# Side-chain swaps in a nanobody against a helix-turn-helix regulator

The target was a helix-turn-helix transcriptional regulator from Lactobacillaceae.

Target sequence: MQDSSAFNIKSARVKAGFSQEQMANKLKMSRQTYREYENGRRVFRVDKAWEFSCLCNIPFKQIIFFEDNYTSSVVMKRKEQLECTK

Starting nanobody, numbered sequentially along the chain: EVQLVESGGGLVQPGRSLTLSCAASGFTFSAYPRGWYRQAPGKQRELVAAIDSSYGLYADSVKGRFTISRDNAKNSIYLQMNSLRPEDTALYYCARPNLDRYDGLHFVWGQGTQVTVSS

All structures and outcomes here were computed, so each verdict reflects a predicted interface and not a measured affinity.

## 1. D52W

D52W, in the binder's CDR2, ranked worse than the starting design, which remained the reference for comparison. The aspartate had rested against target P59 and F60 and hydrogen-bonded to the F60 backbone. The variant could not be placed reliably, perhaps because a bulky indole cannot reproduce that close polar contact.

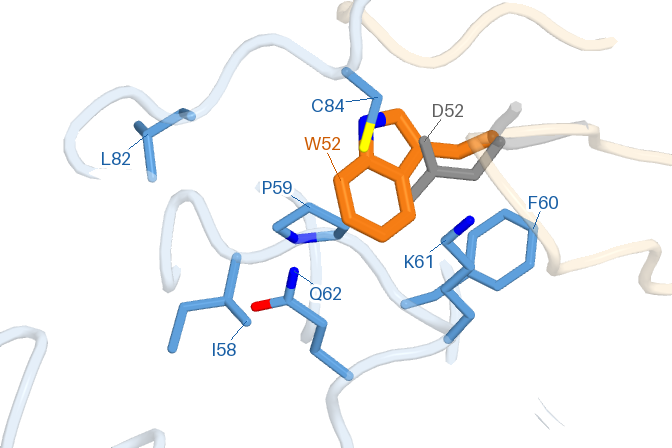
D52W near target P59, F60 and K61, overlaid on the reference pose, with the old side chain gray, the new one orange and target residues blue. Throughout, dashed lines are the polar contacts of just the one model drawn; some don't hold up in repeat predictions, and the text doesn't count them.

## 2. L57Y

The CDR2 swap L57Y was predicted to be harmful. Leucine had made hydrophobic contact with target V46 and F60, whereas tyrosine left the binding geometry uncertain. Either its larger ring or its hydroxyl could have been a poor fit.

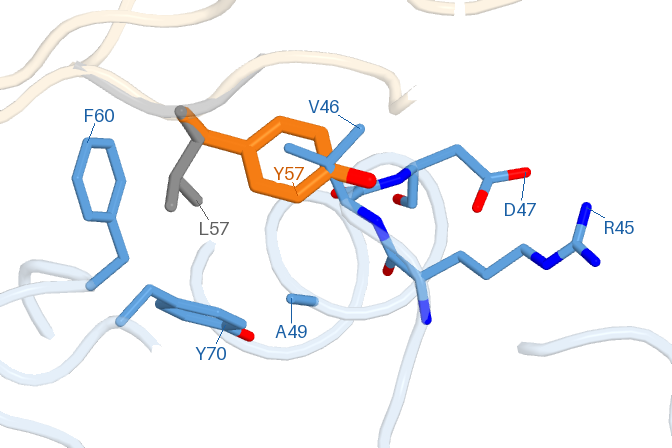
L57Y overlaid on the reference pose, near target V46, D47 and F60.

## 3. L57F

L57F also reduced predicted binding, and no dependable pose emerged. Phenylalanine lacks the hydroxyl, so polarity alone is unlikely to explain both results. The surface formed by target V46 and F60 probably suits a branched aliphatic side chain better than a rigid ring.

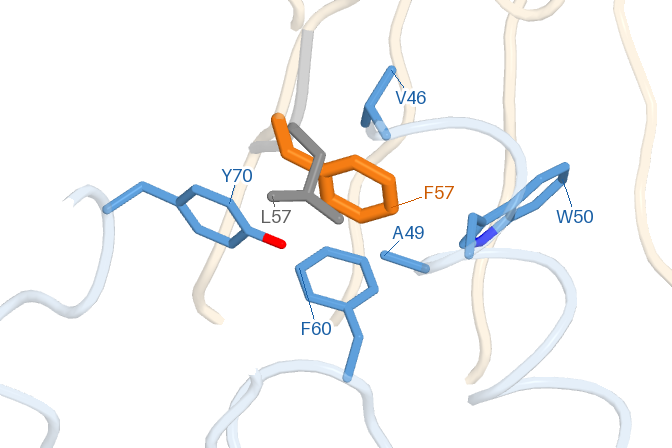
L57F overlaid on the reference pose, near target V46, W50 and F60.

## 4. S53E

S53E, in CDR2, left predicted binding about unchanged and was not kept. Serine had only grazed target K61, while glutamate formed a salt bridge with it in a shifted pose. Such charge pairs often gain little, because both partners give up favorable interactions with water.

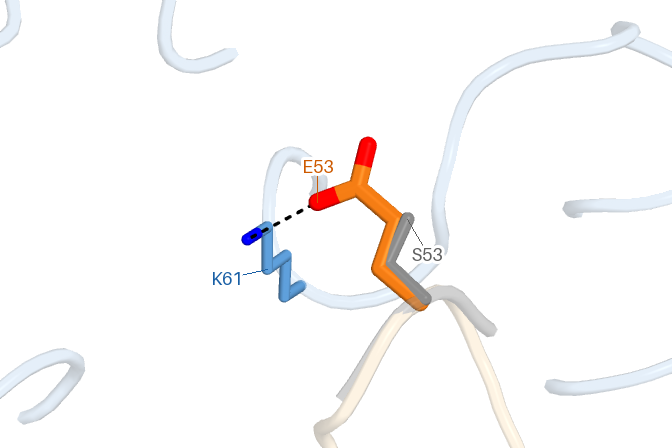
S53E beside target K61, with the old binder overlaid on the new pose.

## 5. A31G/P33I/L99F

A31G/P33I/L99F underperformed in silico. Binder A31 and P33 in CDR1 had made no consistent target contact, and L99 in CDR3 had just brushed target C54, L55 and N57. With the swaps made together and the resulting pose uncertain, none could be blamed individually.

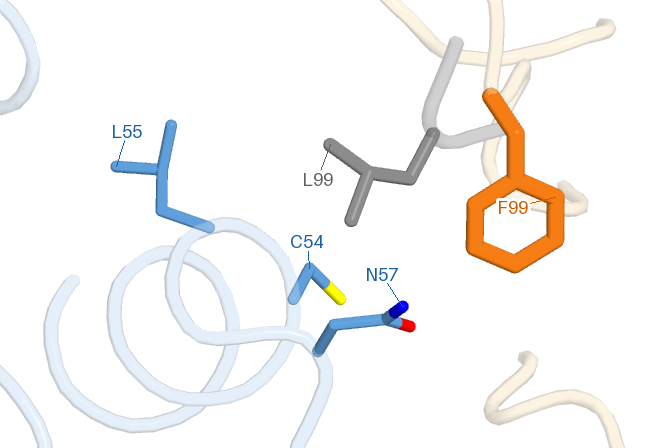
L99F overlaid on the reference pose, near target C54, L55 and N57.

## 6. R34M

R34M, in CDR1, improved predicted binding and became the reference. Both side chains made only marginal contact with target W50, but the pose moved: binder framework residue Y37 gained a hydrogen bond to W50, and binder L105 lost its packing against target C54. The benefit may have been indirect, with a neutral residue letting its neighbors settle differently around the tryptophan.

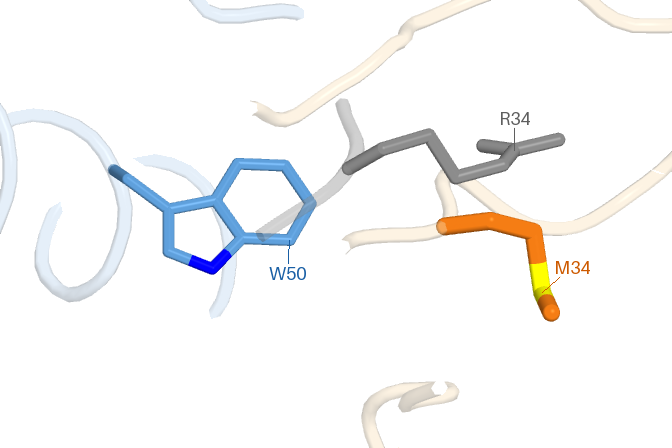
R34M beside target W50.

## 7. F107L

The CDR3 swap F107L ranked far worse than the new reference. Phenylalanine had lain against target W50, and the leucine variant had no trustworthy pose. Hydrophobicity alone was apparently insufficient here, and a broad aromatic surface probably matches the indole better.

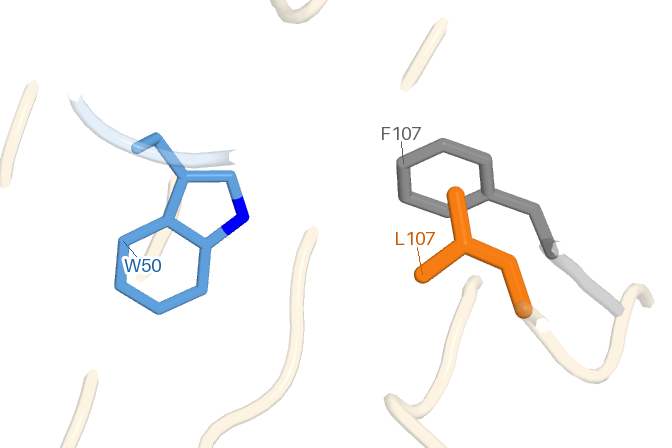
F107L beside target W50.

## 8. P33S/S54T/D103G

P33S/S54T/D103G outperformed the reference in silico, and all three swaps were carried forward. In CDR1, P33 had by now come to rest against target W50, and serine kept that contact while adding a hydrogen bond. In CDR2, T54 skimmed target K61, where S54 had had no regular partner. In CDR3, G103 made a backbone hydrogen bond to target K26, which the aspartate had scarcely reached.

The pose also shifted. Binder S53 gained a hydrogen bond to target K61, and binder L99 settled against target L55. Binder Y37 traded its hydrogen bond to W50 for packing, while binder D52 lost contact with target P59. The new polar contacts plausibly helped, but no single swap can take the credit.

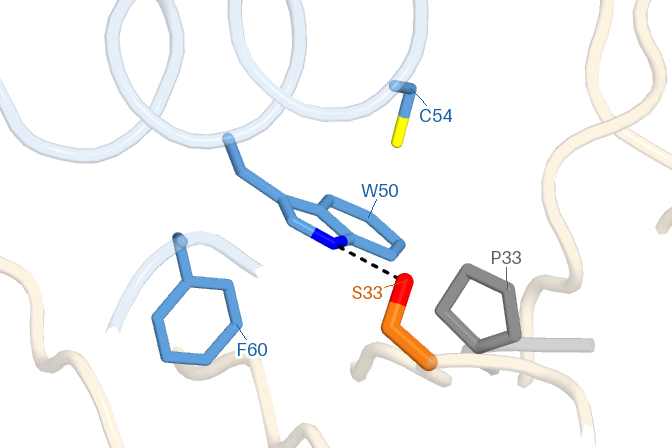
P33S with target W50, C54 and F60.

## 9. Y58R

Y58R, in CDR2, was predicted to destabilize the complex and was dropped. Tyrosine had lightly touched target V46. In a shifted pose, arginine did the same and also grazed target C84. These faint contacts do not explain the loss.

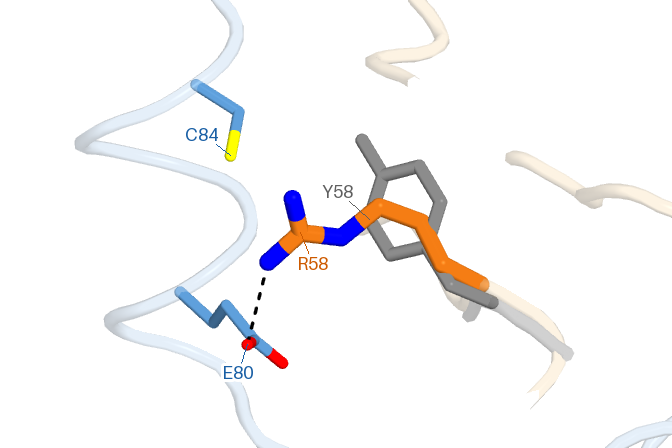
Y58R near target E80 and C84, with the old binder overlaid on the new pose.

## 10. P97F

With P97F, in CDR3, predicted binding was greatly reduced. Proline had nestled against target W50 and C54, and the variant could not be positioned with confidence. Phenylalanine may have crowded this spot, or the loop may have needed proline's backbone constraint.

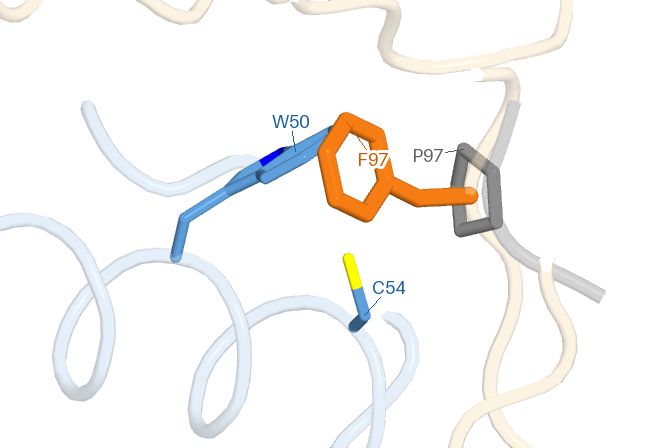
P97F overlaid on the reference pose, beside target W50 and C54.

## 11. G35L

G35L, in CDR1, was predicted to be very harmful. Glycine had sat just within reach of target W50, and leucine gave no reliable pose. There was probably too little room for a large side chain so close to the indole.

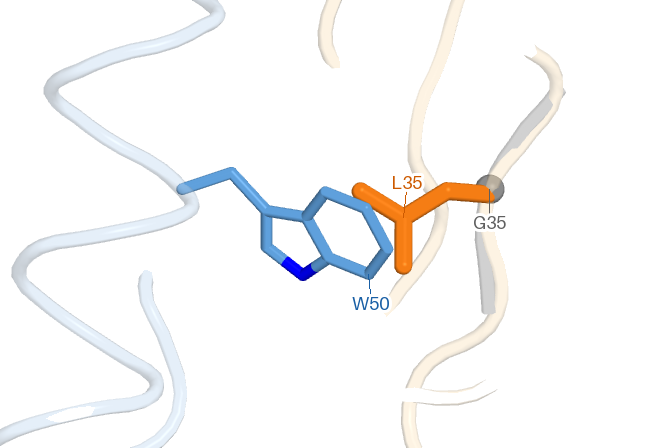
G35L overlaid on the reference pose, beside target W50.

## 12. A50V/Y58F/A59L

The CDR2 combination A50V/Y58F/A59L ranked worse. Binder A50 had contacted target W50, and valine reached target F60 as well. Binder positions 58 and 59 stayed at the fringe of target V46. The contacts offer no clear cause, although they show that extra hydrophobic contact need not raise a design's rank.

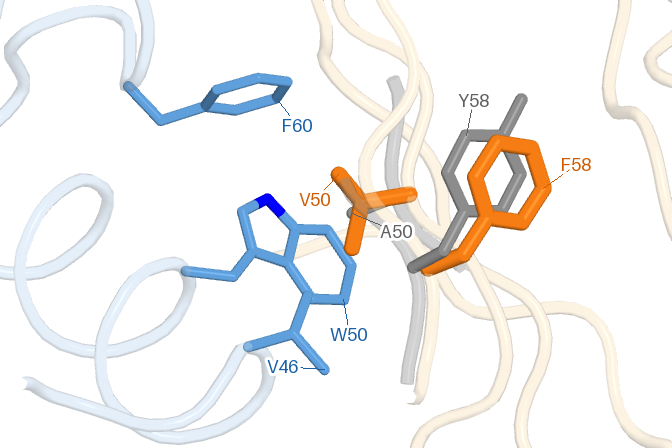
A50V and Y58F with target V46, W50 and F60.

## 13. A50V/A59I/G103I

A50V/A59I/G103I underperformed the reference by a wide margin in silico. Binder V50 again reached target W50 and F60, but neither isoleucine held a steady contact. The light touch on target V46 and the backbone hydrogen bond to target K26 both disappeared, as did the bond from binder S53 to target K61 in the shifted pose. Losing the K26 bond may have contributed, but the swaps were not tested separately.

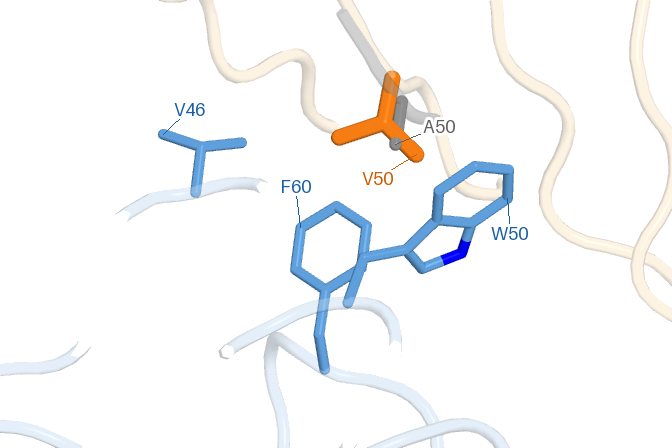
A50V with target V46, W50 and F60.

## 14. G35M/L57Y/G103F

G35M/L57Y/G103F was predicted to destabilize the complex severely, and its pose was too uncertain to interpret. It put bulk beside target W50, replaced the leucine that met target V46 and F60, and removed the glycine bonded to target K26. L57Y had already ranked worse alone and G35M resembled G35L, so G103F need not have been responsible.

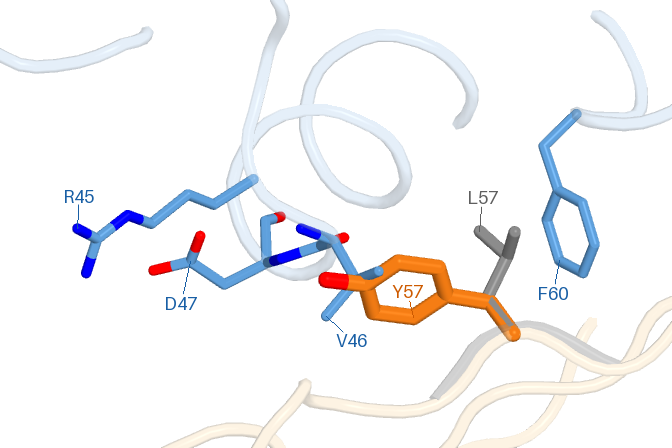
L57Y overlaid on the reference pose, near target R45, V46, D47 and F60.

## 15. S53T

S53T was predicted to be harmless but brought no gain, so serine stayed. The pose moved, threonine lost the hydrogen bond to target K61, and binder Y55 came away from target F60. Together with S53E, this suggests that a polar link from this position to K61 mattered little.

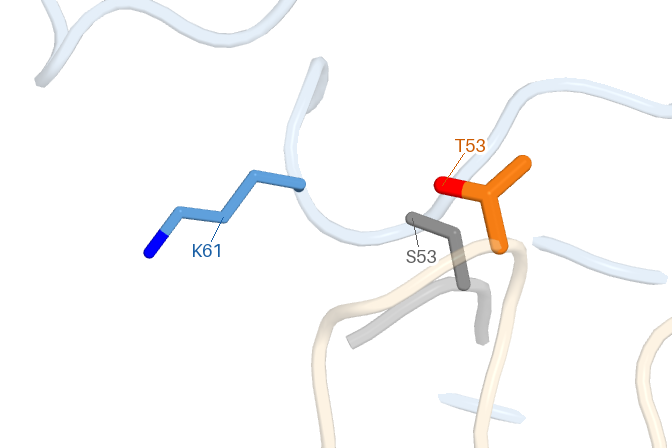
S53T beside target K61.

## 16. G104N

G104N, in CDR3, was predicted to be helpful and became the reference. Like glycine, asparagine only skirted target K26. The pose shifted, removing binder S53's hydrogen bond to target K61 and binder L57's contact with target V46. These changes do not account for the improvement.

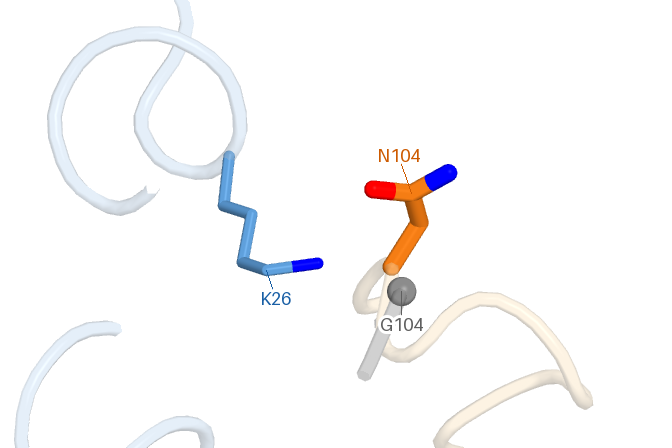
G104N beside target K26.

## 17. G103R

G103R ranked better and was kept. Arginine preserved the backbone hydrogen bond that glycine had made to target K26, added a hydrogen bond to the backbone of target A16, and lay against target F18. Binder L57 also regained target V46. Arginine probably suits this site because its long side chain offers both a packing surface and a hydrogen-bonding tip.

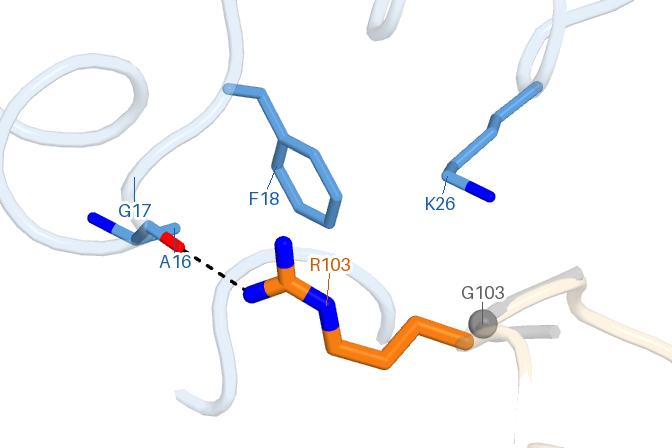
G103R with target A16, G17, F18 and K26.

## What this target wants from a binder

The best design carried P33S/R34M/S54T/D103R/G104N. It ranked far better than the start, and its interface was predicted with confidence.

Final sequence: EVQLVESGGGLVQPGRSLTLSCAASGFTFSAYSMGWYRQAPGKQRELVAAIDSTYGLYADSVKGRFTISRDNAKNSIYLQMNSLRPEDTALYYCARPNLDRYRNLHFVWGQGTQVTVSS

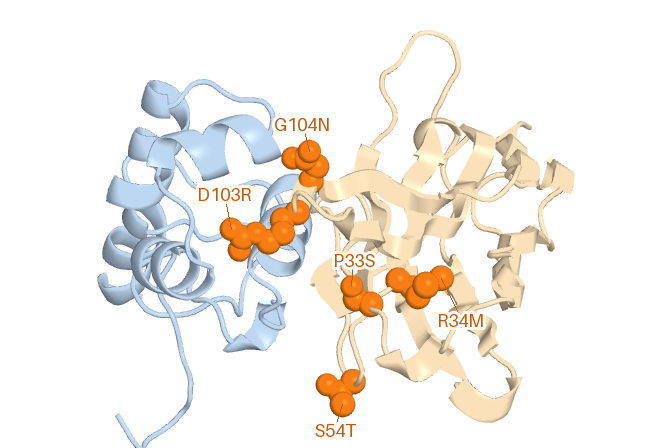
The final complex, with the target pale blue, the binder pale orange and side chains that differ from the start as orange spheres.

The predictions favor a close fit around target W50, supplied by binder S33, Y37, L47, A50, P97 and F107. They favor an aromatic ring at 107, compact residues at 35 and 97, and methionine over arginine at 34. Serine at 33 adds a hydrogen bond, though its effect was never isolated.

Nearby, target V46 and F60 appear to suit binder L57, with the short D52 also meeting F60. Binder L99 and L105 provide aliphatic cover for target L55, and binder Y55 rests against target K61. In CDR3, the final model has the backbones of Y102 and R103, along with N104, hydrogen-bonding to target K26, while the long, polar-tipped R103 reaches target A16 and F18.

The predictions argue against bulk at binder positions 35, 52 and 97, aromatic rings at 57, arginine at 58 and leucine at 107. They also give little reason to pursue a polar contact between binder position 53 and target K61.